# Designing a minibinder for a Sphingomonadaceae zinc-ribbon protein

The target is a zinc-ribbon domain-containing protein from Sphingomonadaceae, or possibly one domain of it.

Target sequence: MARYVNGLKVPTAIFEAAAFHYDVKVSCRCGHTAVFAPHGLWWKFYRKGWHDNFFDARERFYCRMCWLAAKRKVRPIRVESVKQLIVVELPLPDERIWKRERKRFRG

Starting binder: MSKEAREVRDKFSELLEKYYNTLSERAYVFMMDVYGDAEEAFKKAKSDKERRRIRDRSIREMERIIKEDQQ

Predicted complex (target, then binder):
């Protein structure tokens, strides 16, 4: 599901972000953002059985700031690949499962 | 919404408000997971005993996340 921009392969799913070594940025309309290291985020989605393309991934987040302000689940407007030094780290995948899934991926 | 489900939602909001300035995004992700799992479990619950069990477990888990995050 990757796409190309200027000849570069760009992730369109969390798994691809992990495989291509991109981080994952989640953005709310209110301006709040969070950037995740990709492997732990992928592992969360994998364990939950959630589809991890960026479009569908939006349904699995809601903004902390909007929840505090209005007690409503406000989904992000965007999930996208980025490269950033400071990221949110989540528990890493079982290495056997990661290697198996990467092997199935075209690369 | 059951009484127990409201208690979990209220506790979730209370903890997020109380720790607004110090709660990490990592901990927020874990809090969302606990609350989301509780919501799904409440949909499947068939008795008040099950609902009380879900509530007690969920509150305990949220409090553990906060404790670990604030250390």
């Amino acid at each position: 599901m990757a796409r190309y921009v200027n000849g570069l392969k760009v992730p369109t799913a969390i798994f691809e972000a992990a495989a291509f070594h991109y981080d994952v940025k989640v953005s709310c309309r209110c301006g709040h953002t969070a950037v995740f290291a990709p492997h732990g985020l992928w592992w969360k989605f994998y364990r939950k059985g959630w589809h991890d393309n960026f479009f569908d991934a939006r349904e699995r987040f809601y903004c902390r700031m909007c929840w505090l302000a209005a007690k409503r689940k406000v989904r992000p407007i965007r999930v996208e690949s980025v490269k950033q030094l400071i990221v949110v780290e989540l528990p890493l995948p079982d290495e056997r499962i990661w290697k198996r899934e990467r092997k199935r991926f075209r690369g | 919404m059951s009484k127990e489900a409201r208690e979990v939602r209220d506790k979730f909001s209370e903890l997020l408000e109380k720790y607004y300035n110090t709660l990490s995004e990592r901990a927020y992700v874990f809090m969302m997971d606990v609350y989301g799992d509780a919501e799904e479990a409440f949909k499947k619950a068939k008795s008040d005993k099950e609902r009380r069990r879900i509530r007690d477990r969920s509150i305990r888990e949220m409090e553990r996340i906060i404790k670990e995050d604030q250390q």

All structures and binding outcomes here were computed, and none was measured in an assay.

## Design 1: E17L/R26I

In the binder's first helix, E17 touched target L68 and formed a salt bridge with K71. In the second, R26 hydrogen-bonded to the backbone of target E89. With E17L/R26I, predicted affinity fell sharply and no reliable binding pose emerged. Neither hydrocarbon side chain can make those polar contacts, although either replacement could have been responsible.

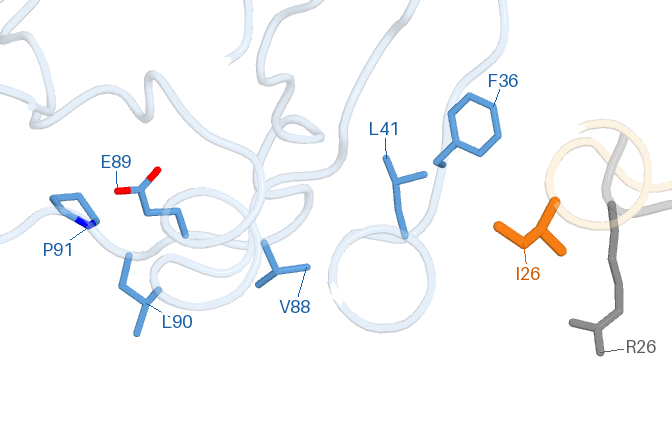
R26I near target V88, E89, L90 and P91, with the old side chain gray, the new one orange and target residues blue. The close-ups each come from a single predicted structure, whose polar contacts are dashed; only those that persist from model to model count as bonds in the text.

## Design 2: R9D/L23D/Y28Q/M32G

Binder R9 lay against target W67 and hydrogen-bonded to the K71 backbone, while loop residue L23 bonded to R64 through its own backbone. Binder Y28 and M32 together covered target F61, Y62 and R64. The modelled interaction became much weaker, leaving the binder's position uncertain. Lost contact surface may have contributed, as may a helix-destabilizing glycine.

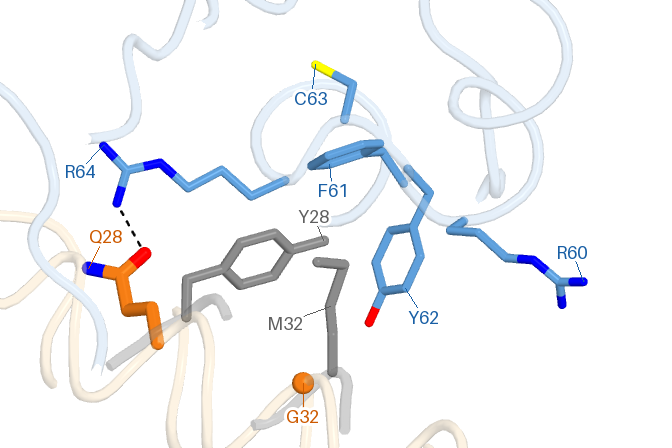
Y28Q and M32G beside target F61, Y62, C63 and R64.

## Design 3: E25K

Binder E25, in the second helix, formed a salt bridge with target R64, hydrogen-bonded to H32 and touched A34 and V88. Reversing its charge was computed to be highly unfavorable, and no dependable complex resulted. Lysine probably turned the attraction to R64 into repulsion.

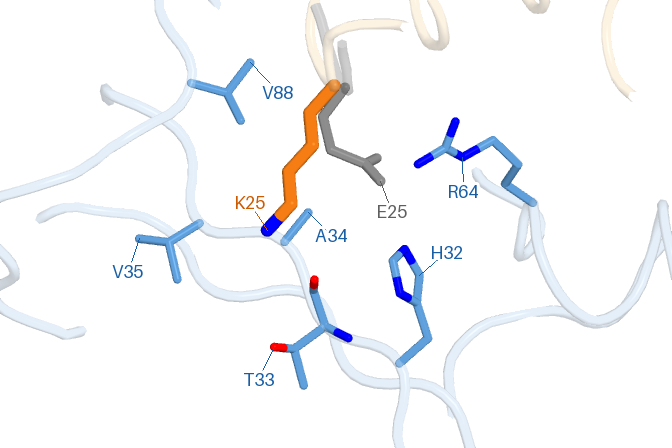
E25K overlaid on the earlier pose, near target H32, A34, R64 and V88.

## Design 4: R9L/L16M/E25D/Y28H

Besides R9 and E25, these replacements involved binder L16, which touched target L68, and Y28, which rested on R64 and hydrogen-bonded to the Y62 backbone. Predicted affinity fell.

Binder L9 and M16 only grazed target W67 and L68, respectively. D25 kept the salt bridge to target R64 but lost H32 and A34, while H28 stayed against R64 without the backbone bond. The shorter side chains seem to have lacked the necessary reach, though their separate effects are unknown.

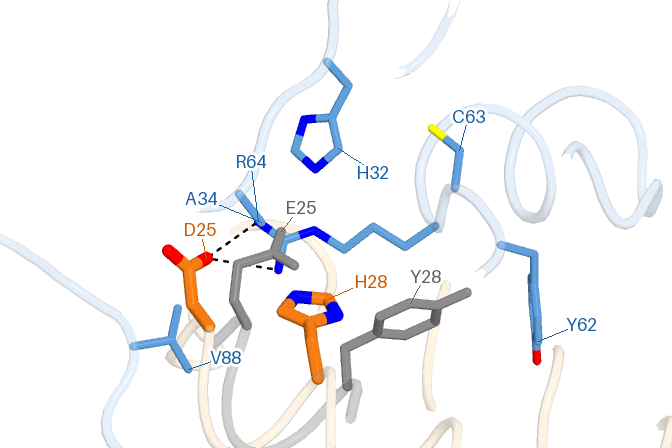
E25D and Y28H among target H32, A34, Y62, R64 and V88.

## Design 5: R9Y/Y19H/Y20A/R26Q

Binder Y20, in the loop, covered target M65 and L68, whereas Y19 had no consistent partner. R9 and R26 supplied hydrogen bonds to the target backbone. The modelled interaction got weaker.

Binder Q26 preserved the bond to target E89. Y9 still met target W67 but lost K71, and A20 reached only L68. As in design 4, which also replaced R9, binder S13 let go of target W67 and K71, suggesting that the first helix had shifted.

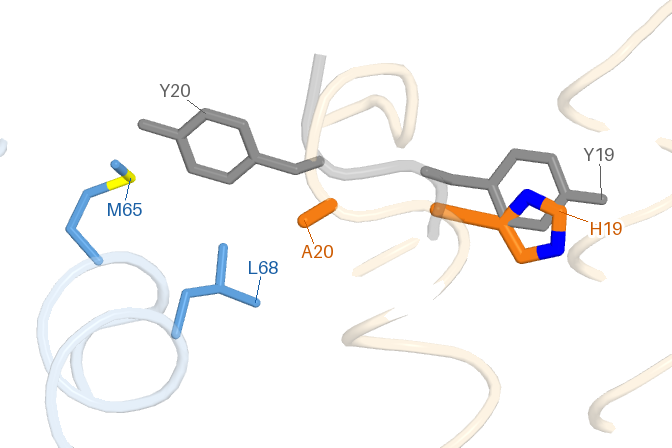
Y20A and Y19H, shown with target M65 and L68.

## Design 6: L23Q/G36S

The backbone of binder L23 hydrogen-bonded to target R64, and G36, in the second helix, made no lasting contact. Predicted affinity rose, so both replacements were carried forward.

The new residues did little directly: Q23 brushed target R64, and S36 brushed Y62 and K73. Elsewhere, binder Y28 settled against target Y62 and added a hydrogen bond to the C63 backbone, while L16 reached W67. Replacing a flexible glycine may have steadied the helix, but neither change was tested alone.

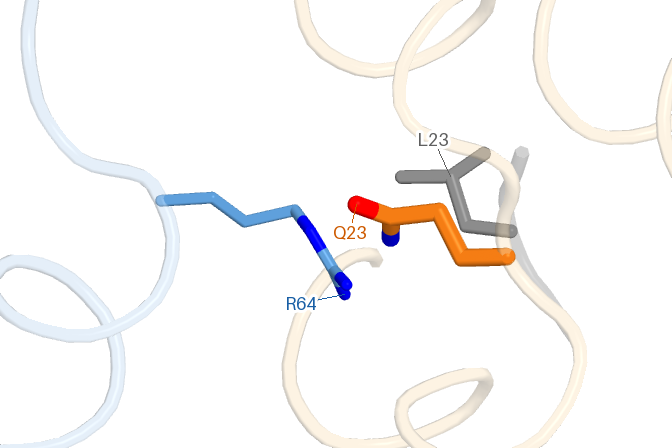
L23Q next to target R64.

## Design 7: S13I/Q23W/R26W/Y35F

In the best design so far, binder S13 hydrogen-bonded to target W67 and touched K71, Q23 skimmed R64, R26 bonded to E89, and Y35 lay against W67 and K73. These replacements greatly weakened the modelled interaction, and the binder found no convincing placement. Lost polar groups or crowding by two tryptophans could explain it.

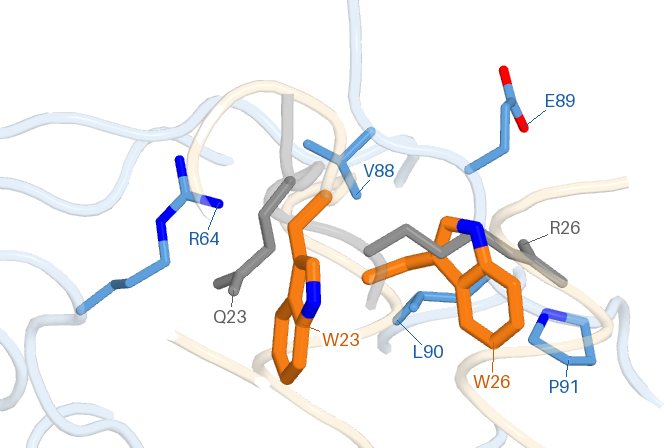
R26W and Q23W near target R64, V88, E89 and P91.

## Design 8: F12L

Binder F12, in the first helix, rested against target W67. Leucine brought a steep fall in predicted affinity, with no trustworthy pose. Being hydrophobic was apparently not enough here. The broad, flat ring may be needed to meet the tryptophan or to support the binder's own fold.

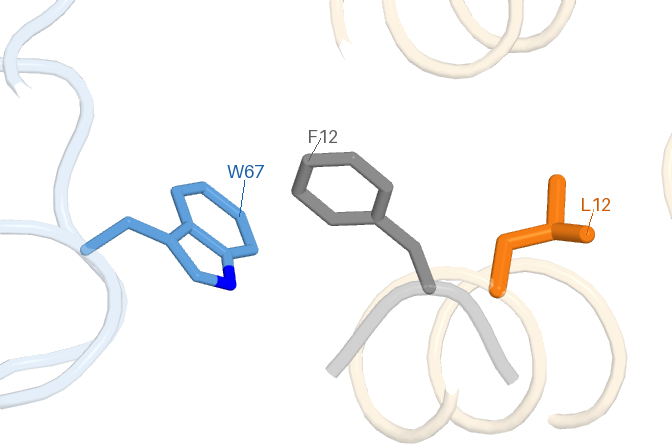
F12L overlaid on the earlier pose, beside target W67.

## Design 9: F12Y/Q23D/V29F/D33Q

Binder F12 touched target W67, and Q23 lay lightly against R64. Along the second helix, V29 nestled among target F36, K44 and L90, and D33 paired with K44. The combination was computed to be very unfavorable, and its geometry remained unresolved. Phenylalanine may have overfilled the valine's site, and glutamine could not preserve the salt bridge.

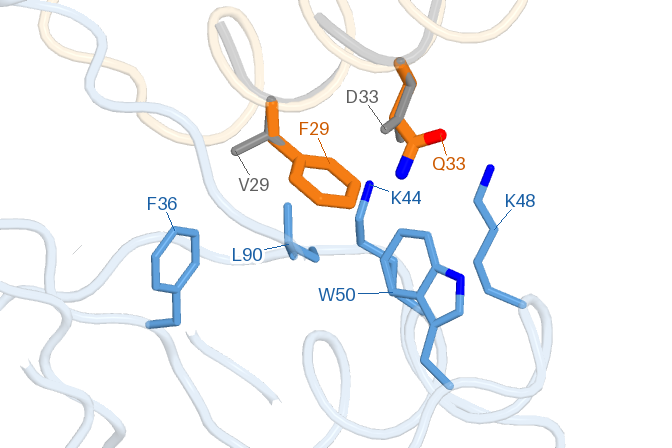
V29F and D33Q overlaid on the earlier pose, near target F36, K44 and L90.

## Design 10: Y20M/R26V/V29E/E39D

Binder Y20 contacted target M65 and L68, R26 bonded to E89, V29 occupied the patch around F36 and L90, and E39 formed a salt bridge with K73. Predicted affinity dropped a long way, without a credible pose. Placing a charge against F36 and L90 is one plausible cause among the four changes.

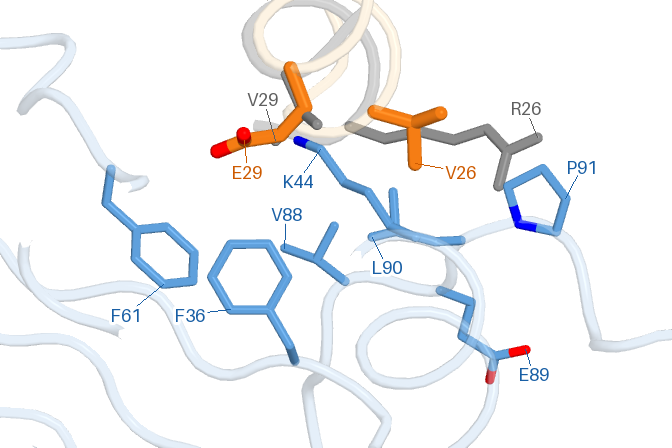
V29E and R26V near target F36, K44, E89 and L90.

## Design 11: S36Q

Binder S36 had only glancing contact with target Y62 and K73. With glutamine, predicted affinity was essentially unchanged, and serine was kept. Q36 met target Y62 more fully, but binder M32 lost contact with K73, so the two effects may have cancelled.

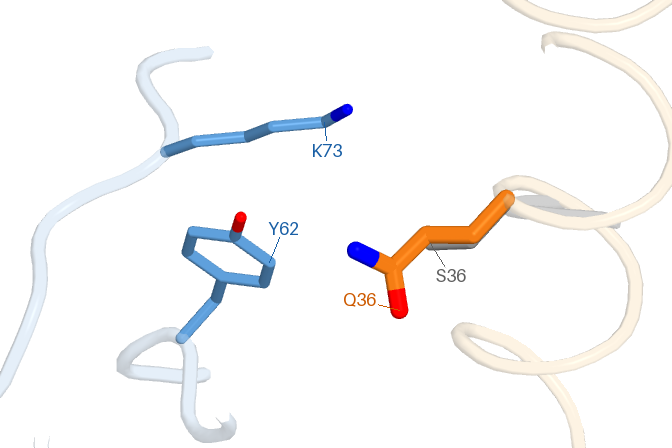
S36Q with target Y62 and K73.

## Design 12: E25L/R26E/Y28L/F30K

Binder E25 engaged target H32 and R64, R26 bonded to E89, Y28 bonded to the backbones of Y62 and C63, and F30 touched P91. The modelled interaction got far weaker, and no pose could be assigned with confidence. Several hydrogen bonds and a salt bridge were given up together, which probably left this part of the second helix poorly anchored.

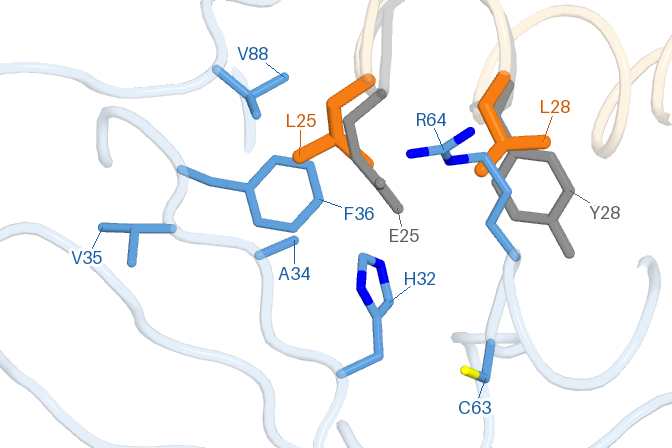
Y28L and E25L overlaid on the earlier pose, near target H32, A34, C63 and R64.

## Design 13: Y35E

The ring of binder Y35, in the second helix, lay against target W67 and K73. Glutamate was computed to be strongly unfavorable.

E35 did gain a hydrogen bond to target Y62 and a salt bridge with K73. However, it lost W67, and binder Y28 lost its bond to C63. The aromatic surface was probably worth more than the new polar contacts, which must compete with water.

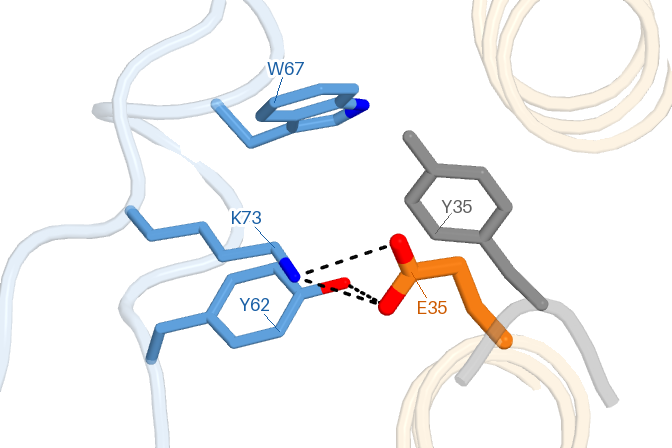
Y35E among target Y62, W67 and K73.

## Design 14: F30L

Binder F30, in the second helix, touched target P91. Leucine strengthened the modelled interaction and joined the best design so far.

L30 kept the P91 contact. Binder M32 gained target W67, and D33 fitted more closely against K44, while V29 moved off K44. The smaller side chain may have let the helix seat better.

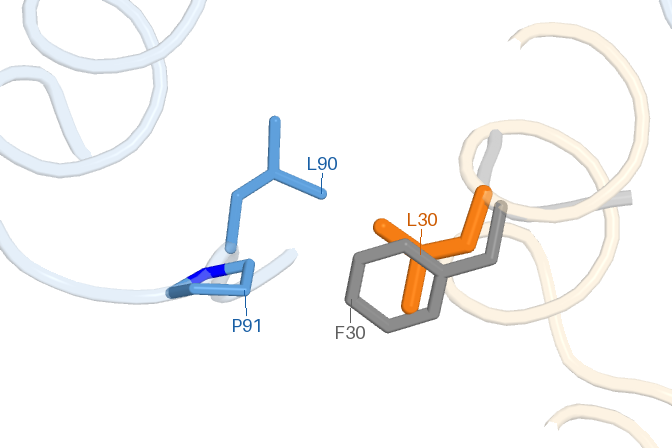
F30L beside target L90 and P91.

## Design 15: E25Q/Y35A

Binder E25 held its salt bridge to target R64 and its hydrogen bond to H32, while Y35 covered W67 and K73. Predicted affinity fell heavily, and the binder had no well-defined placement. Glutamine keeps glutamate's size without its charge, and alanine removes the ring. Designs 3 and 13 suggest that both losses could matter.

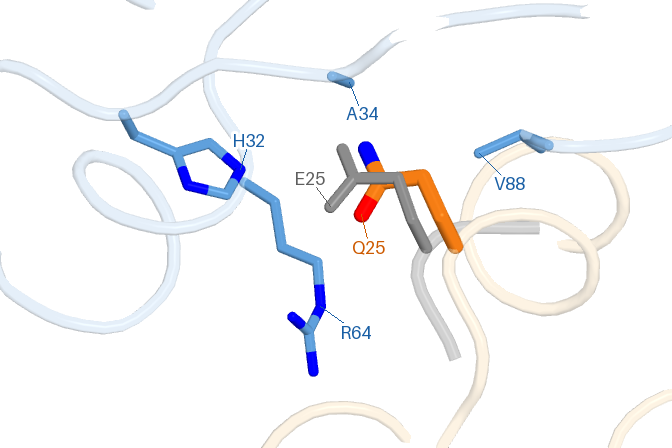
E25Q near target H32, A34, R64 and V88.

## Design 16: E39R

Binder E39, further along the second helix, formed a salt bridge with target K73. Arginine made the modelled interaction much weaker. R39 put a positive charge close to K73, and repulsion probably disturbed the neighboring interface: binder M32 lost target W67 and K73, and Y28 lost its bond to C63.

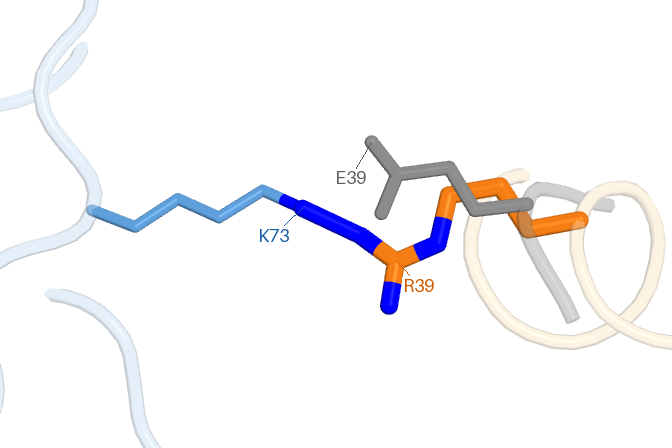
E39R next to target K73.

## Design 17: D10E/Y20K/K43E/R57M

Binder Y20 touched target L68. D10, K43 and R57, in the first, second and third helices respectively, had no persistent target contacts. Predicted affinity rose, and all four replacements were kept.

K20 still met target L68, presumably through its hydrocarbon stem, and the other three stayed out of contact. The contacts do not explain the gain. Helix stability or a slightly more negative charge, facing a basic target, might have contributed.

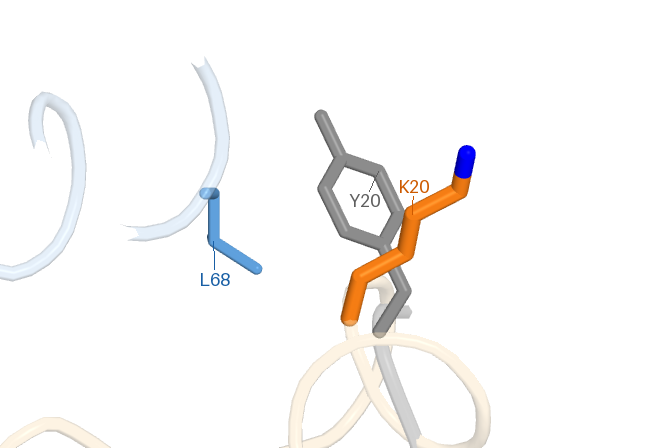
Y20K beside target L68.

## The best design and what the target wants

Design 17 was the best overall, carrying D10E/Y20K/L23Q/F30L/G36S/K43E/R57M. Its modelled interaction was much stronger than the starting binder's, and its interface was predicted with confidence.

Final binder: MSKEAREVREKFSELLEKYKNTQSERAYVLMMDVYSDAEEAFEKAKSDKERRRIRDMSIREMERIIKEDQQ

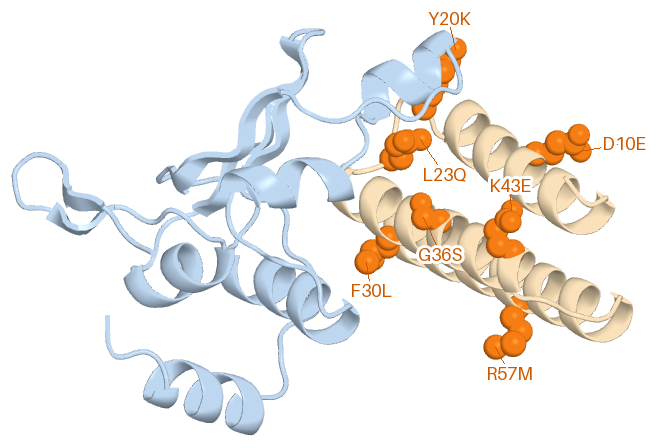
The final complex, with the target pale blue, the binder pale orange and side chains that differ from the start as orange spheres.

The predictions favor a binder whose second helix carries most of the interface and presents acids to the target's basic residues. Glutamate at binder position 25 for target R64 and H32, and at 39 for K73, had the clearest support. Binder D33 and D37 also paired with target K44 and K48, though neither was tested alone.

They also favor aromatic rings at binder positions 12 and 35 against target W67, with L16 alongside, and a moderately sized hydrophobe, leucine, at 30 against P91. On less direct evidence, they support keeping binder Y28 for the target's Y62 and C63 backbone, compact V29 for F36 and L90, M32 for Y62 and K73, and a hydrogen-bond donor at 26 for E89. Binder position 36 accepted either serine or glutamine.

The changes to avoid, by these predictions, are positive charges at binder positions 25 and 39 and the loss of the rings at 12 and 35, even when a new salt bridge is gained in exchange.